Tuning an antibody against an AlpA family regulator

The target is an AlpA family transcriptional regulator from Roseobacteraceae, or possibly one domain of it: MNSIHHTSKPWVDCPPSGRLLRPQEVFERTGLSRSQVYAMIADGNFPPFLKVSTRAAAMPEAWLECFVNDRAQAALMDIR

The starting binder is an antibody Fv, numbered sequentially along its heavy (H:) and light (L:) chains, while target residues carry no prefix: VH: DVQLQESGPSLVKPSQTLSLTCSVTGDSITSDDWSWIRKFPGNRLEYMGFVNRDGTAYYNPSLKSRISITRDTSKNQYYLDLNSVTTEDTATYYCANDDGDYWGQGTLVTVSA VL: DIVLTQSPATLSVTPGNSVSLSCRASQSVFDDLHWYQQKSHESPRLLIKYADERASGIPSRFSGSGSGTDFTLSINSVETEDFGMYFCQQVWGYPSTFGGGTKLEIK

The predicted pose of the binder on its target:
């Protein structure tokens, strides 16, 4: 059996581009609860929010898109 | 209308597993995220973890592999198992939805030889 | 873990007067802070969510303010049923954490 090599954090290789998404928008786009998103971030399994001011955090849209694309690619490989 | 009720033993010996049940009425446990929180003597509250609406559980890292949170959707119950307890696990244990709107009354569990 | 420091530890007040309770976070939690009341032998009761939003059924004498690291729960014209413990909870970081509490007692 050949070994399988996976990138566990695909957004690390994705330049932070696009608009900045506020936490509520991330929850709405993904359909994941706040609790689940923050638990996944703590586990290293979701792109983190960046501090964009003293009172605001946001996520680069490109990071969320990279996350979603990685999950979709993994699902397509399983269908085969 | 949503009500939560903890049940389980009030006394557990060191090194045993503490097992608690939360019975939920008034809503389906598949509609929310459900957590366990404990209050130590001295009023310190600790978030232990939750099971989300699709059945995936997430835990406080401080409890590492000692904790398990599971559910039974047919009984509308979710459960806490805490392995290898010590006297430091003596606390009042609460079940709650993760948003904090609904809490059980709490059950005191004493860990003593 | 994000540490929440509540002050004062105990606050004595005559009913009818107003009070402010403080919660300070070790790092920014933005607006993701809740306040609970817990009376003796009862479970916590959610008062304020997301820094300033009153939970359903909570009297208007309770209000929350603050953002980032400094948060305040205000109780306007304290009533006798308001005495008990008050806890803040941050829900920005995982795991969620609670403050050590402020005891509100009759002067």
């Amino acid at each position: 059996m050949n070994s399988i090599h996976h990138t566990s954090k695909p957004w690390v290789d994705c330049p932070p581009s696009g608009r900045l998404l506020r936490p509520q928008e991330v929850f709405e786009r993904t359909g994941l609860s706040r609790s689940q998103v923050y638990a996944m971030i703590a586990d290293g399994n979701f792109p983190p929010f960046l501090k964009v001011s003293t009172r605001a955090a946001a996520m680069p849209e490109a990071w969320l898109e990279c996350f979603v694309n990685d999950r979709a690619q993994a699902a397509l490989m399983d269908i085969r | 209308d949503v009500q939560l009720q903890e049940s389980g033993p009030s006394l557990v010996k060191p090194s045993q597993t503490l097992s608690l049940t939360c019975s939920v009425t008034g809503d389906s446990i598949t509609s929310d995220d459900w957590s366990w929180i404990r209050k130590f003597p001295g009023n310190r509250l600790e978030y232990m973890g939750f099971v989300n609406r699709d059945g995936t559980a997430y835990y406080n890292p401080s409890l590492k592999s000692r904790i398990s949170i599971t559910r039974d959707t047919s009984k509308n119950q979710y459960y806490l198992d805490l392995n290898s307890v010590t006297t430091e696990d003596t606390a009042t244990y609460y079940c709650a939805n993760d948003d904090g709107d609904y809490w059980g009354q709490g059950t005191l569990v004493t860990v003593s030889a | 873990d994000i540490v929440l420091t509540q002050s004062p530890a105990t606050l004595s007040v005559t009913p009818g007067n107003s009070v402010s309770l403080s919660c300070r976070a070790s790092q920014s939690v933005f607006d993701d802070l809740h306040w609970y009341q817990q009376k003796s032998h009862e479970s916590p009761r959610l008062l304020i969510k997301y820094a300033d939003e009153r939970a359903s059924g909570i009297p208007s004498r309770f209000s929350g303010s603050g953002s980032g690291t400094d948060f305040t729960l205000s109780i306007n014209s304290v009533e006798t049923e308001d005495f008990g413990m008050y806890f803040c909870q941050q829900v920005w970081g995982y795991p969620s954490t609670f403050g050590g509490g402020t005891k509100l007692e009759i002067k």

All structures and binding changes here are computed predictions, not experimental observations.

Round 1. Say we engineer H:N52S into the binder, replacing a CDR-H2 asparagine that hydrogen-bonds to the target's Q36. Gain, loss, or no real change in predicted binding?

Prediction: gain. The serine only grazes Q36, but H:D54 now hydrogen-bonds to it and H:D33 packs against S35. A smaller side chain may let its neighbours settle closer to the target. This design becomes the incumbent, the best so far and the base for further mutations.

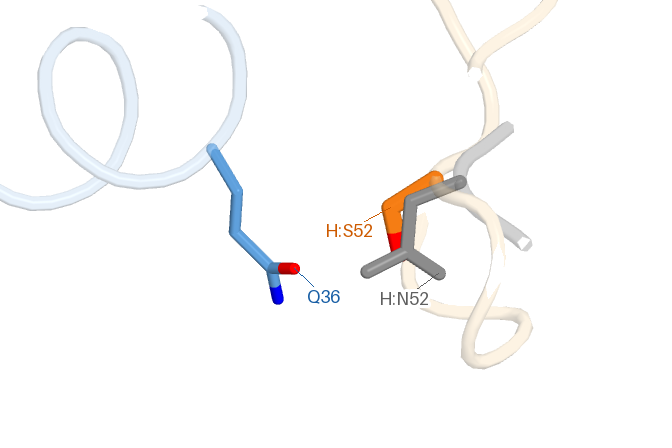
H:N52S beside Q36, with the old side chain in gray, the new one in orange and target residues in blue. In every panel, a dashed line is a polar contact in that particular model; some don't hold up in repeat predictions, and the text doesn't count them.

Round 2. H:Y58 in CDR-H2 hydrogen-bonds to Q36 and lies against Q36, A39 and M40. L:F30 in CDR-L1 rests on the loop residues K51, R55, A56 and A57. What is the verdict on H:Y58W+L:F30L?

Prediction: beneficial. The tryptophan gives up the hydrogen bond but extends its packing to D43, while the leucine keeps the phenylalanine's partners. Elsewhere, H:D33 hydrogen-bonds to S35, the L:S28 backbone bonds to K51, and L:D31 leans on R55. A broader ring on the helix or a better fit against the loop could be responsible. Both mutations join the incumbent.

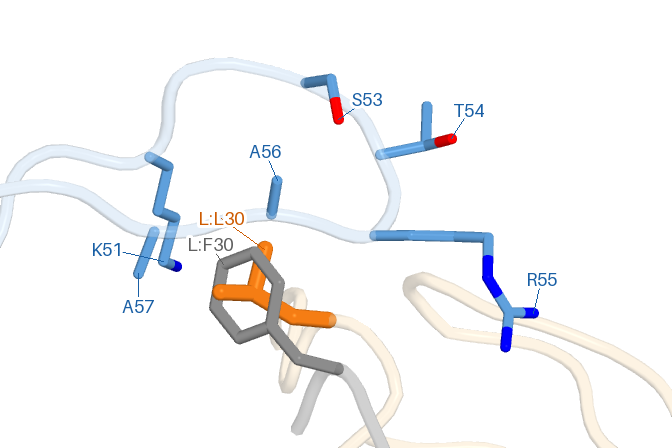
L:F30L with K51, R55, A56 and A57.

Round 3. Imagine a binder that differs from the incumbent only by L:W92Y, at a CDR-L3 tryptophan touching Y38, F49, K51 and A57. How would its modelled affinity compare?

Prediction: lower affinity. Tyrosine retains only K51, and the L:S28 bond to K51 disappears, as does the packing of H:F50 and H:W58 on Q36. The smaller ring probably cannot span this largely hydrophobic patch. The tryptophan stays.

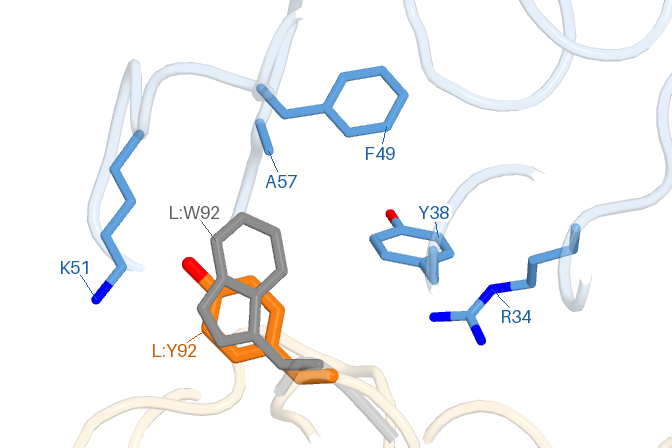
L:W92Y with Y38, F49, K51 and A57.

Round 4. L:D31 in CDR-L1 packs against R55 and forms a salt bridge with it. How does L:D31N change predicted affinity?

Prediction: probably leaves it unchanged. The neutral asparagine loses the salt bridge and merely brushes T54 and R55. That charge pair may be worth little, as is common where water competes for both partners. The incumbent stands.

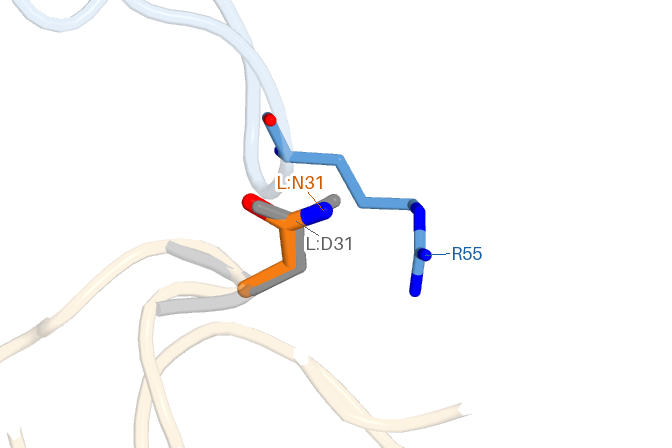
L:D31N beside R55.

Round 5. In the incumbent, H:S52 now hydrogen-bonds to Q36. Which bin does H:S52V belong in: stronger binder, weaker binder, or no change?

Prediction: a much weaker binder, and the serine is kept. No reliable bound structure emerges, so there are no new contacts to read. Valine is branched and cannot hydrogen-bond through its side chain, plausibly a poor match for a close polar neighbour.

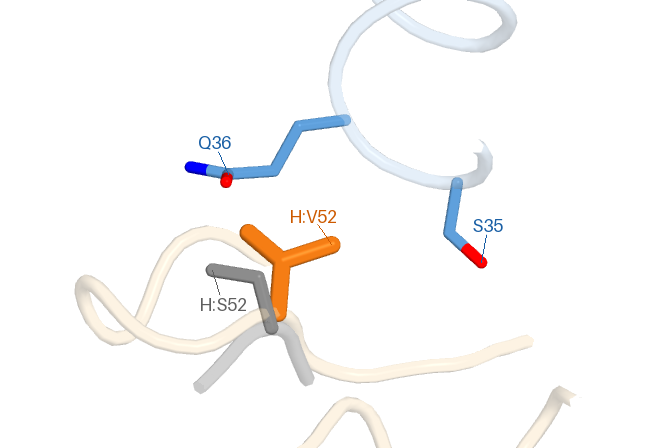
H:S52V near S35 and Q36.

Round 6. Say we introduce H:S52D+L:L30F, changing the serine bonded to Q36 and the leucine lying on K51, R55, A56 and A57. Gain, loss, or no real change?

Prediction: loss. The aspartate still bonds to Q36 and also packs on it, and the phenylalanine meets the same loop residues. However, H:D33 loses its bond to S35, and H:F50 and H:W58 come away from Q36. The aspartate may crowd its neighbours, but the restored phenylalanine could also contribute. Neither is kept.

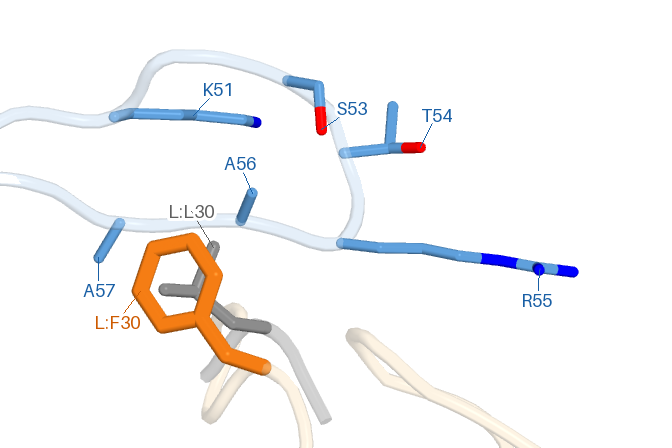
L:L30F with K51, R55, A56 and A57.

Round 7. L:Q27 in CDR-L1 makes only glancing contact with K51. What is the verdict on L:Q27L?

Prediction: neutral. Leucine is just as distant from K51, so the added hydrophobic surface seems to find nothing to bury itself against. The glutamine remains.

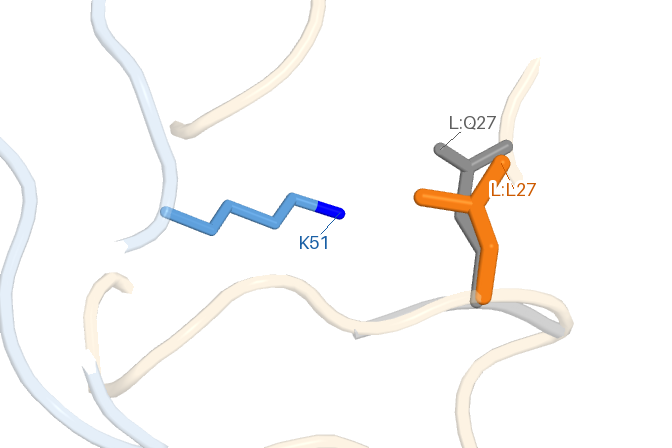
L:Q27L near K51.

Round 8. Imagine the incumbent with only H:T56H added, at a CDR-H2 threonine that hardly reaches Q36. How would its modelled affinity compare?

Prediction: comparable affinity. The histidine finds no lasting partner. Around it, H:W58 trades packing on Q36 and M40 for a hydrogen bond to D43, H:S52 packs on Q36 as H:F50 leaves it, and L:Y94 meets Y38. These shifts apparently balance out, and the incumbent is unchanged.

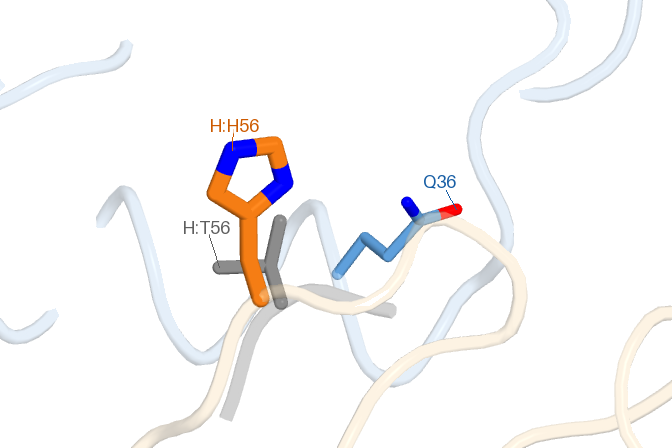
H:T56H near Q36.

Round 9. H:F50 in CDR-H2 lies against S35, Q36 and A39 on the target's helix. How does H:F50I change predicted affinity?

Prediction: probably lowers it sharply. The complex can no longer be modelled with confidence. Isoleucine is hydrophobic too, so the reach and flat face of the ring are likely what matter. The phenylalanine stays.

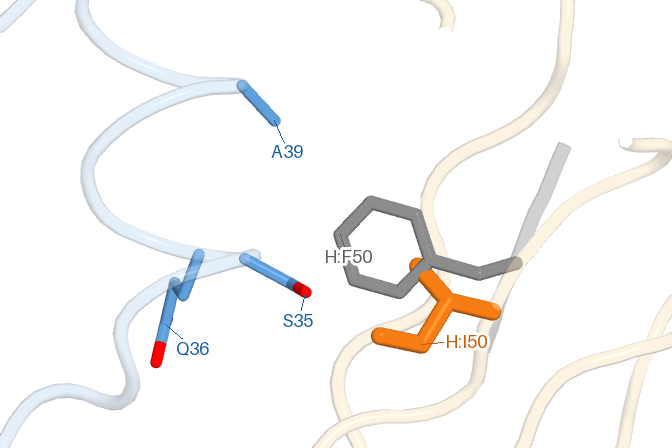
H:F50I with S35, Q36 and A39.

Round 10. H:D54 in CDR-H2 currently just skims Q36, while H:W58 covers Q36, A39, M40 and D43. Does H:D54S+H:W58A sort as stronger, weaker, or no change?

Prediction: a weaker binder. The new serine hydrogen-bonds to Q36, but the alanine keeps only a faint touch on A39. Losing the ring's broad cover is the likelier cause, though the pair does not separate the effects. Both are dropped.

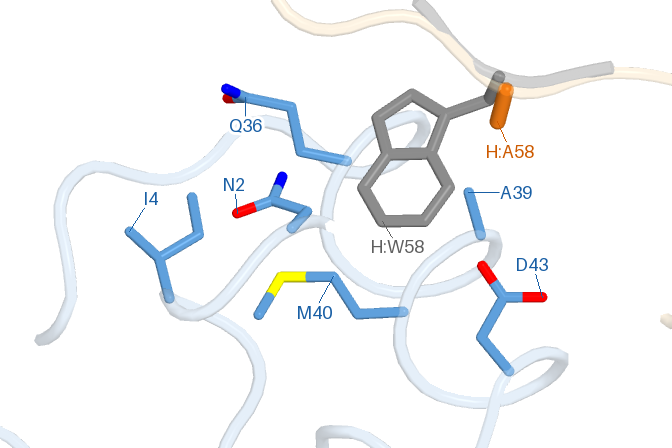
H:W58A with Q36, A39, M40 and D43.

Round 11. Say we engineer L:L30I, at the leucine resting on K51, R55, A56 and A57. Gain, loss, or no real change?

Prediction: no real change. Isoleucine lets go of A57, and L:D31 stops packing on R55, but the framework residues L:S67 and L:G68 gain hydrogen bonds to T54. The loop seems to accommodate either aliphatic shape. Leucine is retained.

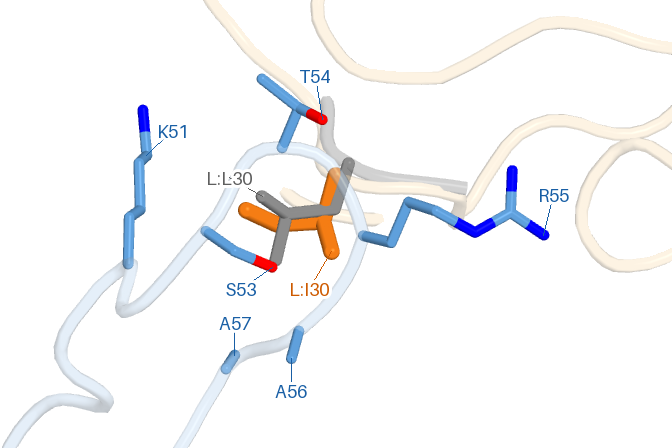
L:L30I with K51, T54, R55, A56 and A57.

Round 12. H:R53 in CDR-H2 lightly brushes the target's S33, and L:Y50 in CDR-L2 packs against R34. What is the verdict on H:R53D+L:Y50W?

Prediction: detrimental. The aspartate only grazes Q36, and the new tryptophan still lies on R34. H:W58 loses packing on Q36, M40 and D43, though it gains a hydrogen bond to D43. A similar shift cost nothing in round 8, so the contacts do not clearly explain this result. Neither mutation goes forward.

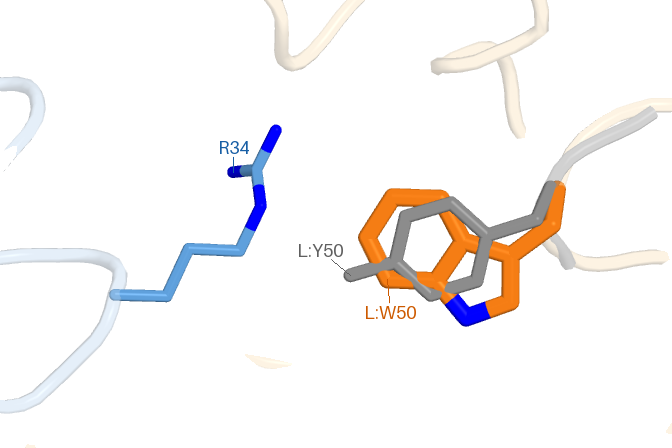
L:Y50W beside R34.

Round 13. Imagine changing only H:D33, a CDR-H1 aspartate that hydrogen-bonds to the target's S33 and S35 and packs on S35. How would the modelled affinity of H:D33Q compare?

Prediction: far lower affinity, with no trustworthy placement of the binder. A short carboxylate suits neighbouring serines at the start of a helix, and the longer, uncharged glutamine probably cannot reproduce that geometry. The aspartate stays.

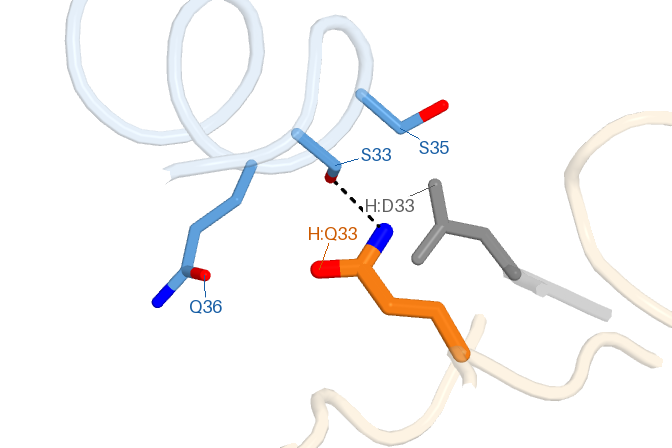
H:D33Q with the target's S33, S35 and Q36.

Round 14. H:W58 spreads across Q36, A39, M40 and D43. How does H:W58M change predicted affinity?

Prediction: probably lowers it greatly. Methionine touches A39, A42 and D43 but leaves Q36 and M40. L:W92 also loses F49 and L:Y94 loses A39, although L:Y50 gains a hydrogen bond to R34. A rigid ring may support the surrounding interface in a way a flexible chain cannot. Size alone is not the explanation, since the alanine pair in round 10 suffered less. Tryptophan is kept.

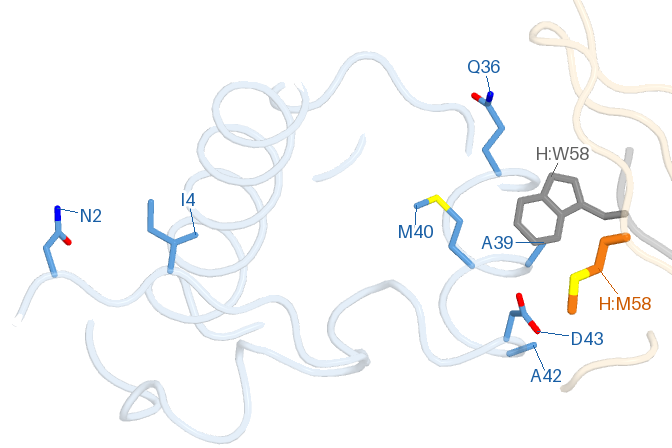
H:W58M with Q36, A39, M40, A42 and D43.

Round 15. H:F50 packs on S35, Q36 and A39, while H:T56 sits at the fringe of Q36. Which bin takes H:F50Q+H:T56A: stronger, weaker, or no change?

Prediction: a much weaker binder, for which no dependable complex is found. Suspicion falls on the lost ring, since H:F50I alone was similarly damaging and H:T56H was tolerated, but neither of these mutations is tested singly. The incumbent holds.

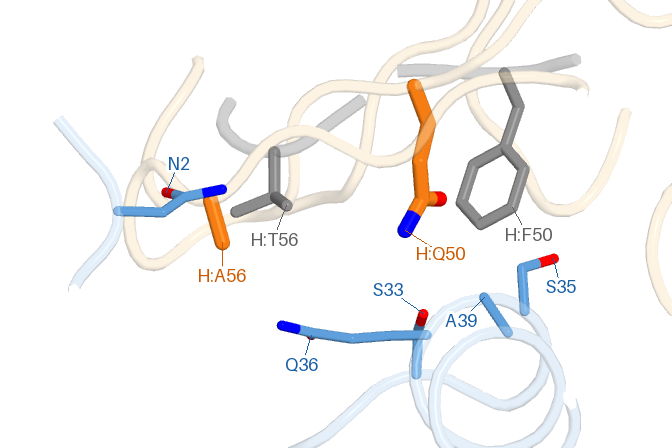
H:F50Q+H:T56A near S35, Q36 and A39.

Round 16. Say we engineer H:Y59S, at a CDR-H2 tyrosine with no persistent target contact. Gain, loss, or no real change?

Prediction: gain. The serine has no steady contact either. Next door, H:W58 hydrogen-bonds to D43 and releases Q36 and M40, while H:S52 replaces H:F50 in packing on Q36 and L:Y94 reaches Y38. The same shifts brought no benefit in round 8, so they do not account for the gain, which may be an indirect effect on the loop. H:Y59S enters the incumbent.

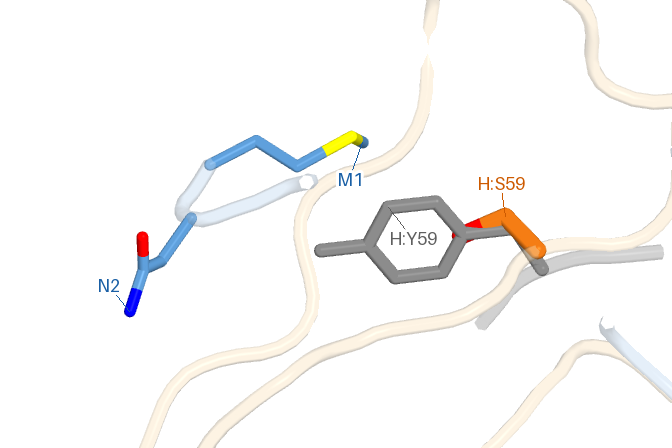
H:Y59S with the target's M1 and N2.

Round 17. In this incumbent, H:T56 has no stable contact with the target. What is the verdict on H:T56D?

Prediction: neutral. The aspartate also stays clear, while L:Y50 gains packing on R34 and L:D31 loses it on R55. As with histidine, the position seems too peripheral to matter. The threonine remains.

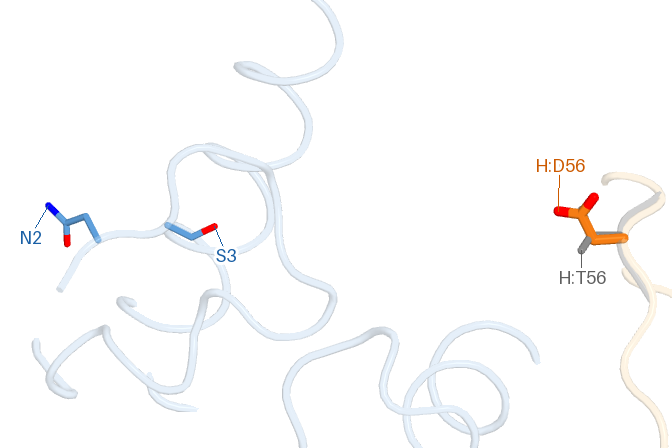
H:T56D with the target's N2 and S3.

The best design carries H:N52S+H:Y58W+H:Y59S+L:F30L. It is predicted to bind far better than the start, with a confidently modelled interface, and its sequence is: VH: DVQLQESGPSLVKPSQTLSLTCSVTGDSITSDDWSWIRKFPGNRLEYMGFVSRDGTAWSNPSLKSRISITRDTSKNQYYLDLNSVTTEDTATYYCANDDGDYWGQGTLVTVSA VL: DIVLTQSPATLSVTPGNSVSLSCRASQSVLDDLHWYQQKSHESPRLLIKYADERASGIPSRFSGSGSGTDFTLSINSVETEDFGMYFCQQVWGYPSTFGGGTKLEIK

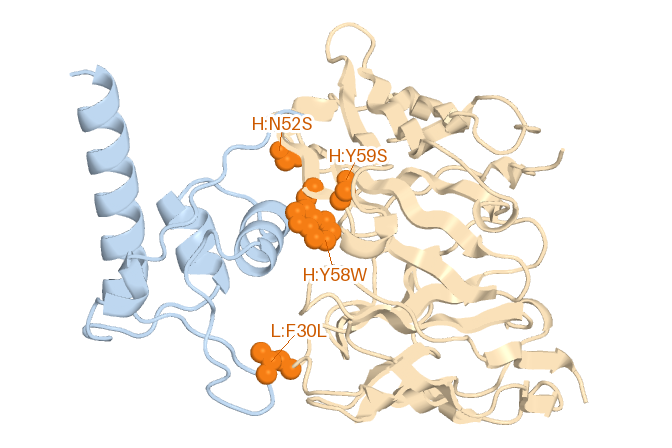
The final complex, with the target in pale blue, the binder in pale orange and the side chains that differ from the start as orange spheres.

What does this target want from a binder? Along the helix from R34 to D43, the predictions favor short polar side chains next to broad aromatic ones. That means aspartate at H:33 for the target's S33 and S35, a small serine at H:52 beside Q36, phenylalanine at H:50 over S35 and A39, and tryptophan at H:58 reaching A39 and D43. On the light chain, they favor tryptophan at L:92 across Y38, F49, K51 and A57, with leucine or isoleucine at L:30 against the loop around R55.

The final model also pairs H:D98 with S35, L:D32 with R34 and L:D52 with R55, and sets L:Y94 on Y38 and A39, though no round tests these positions. Serine is favored over tyrosine at H:59 for reasons that remain unclear, while the mutations tried singly at L:27, L:31 and H:56 make little difference.

The predictions argue against replacing the rings at H:50 and H:58 with non-aromatic side chains, shrinking L:W92, putting valine at H:52, or exchanging H:D33 for the longer, neutral glutamine.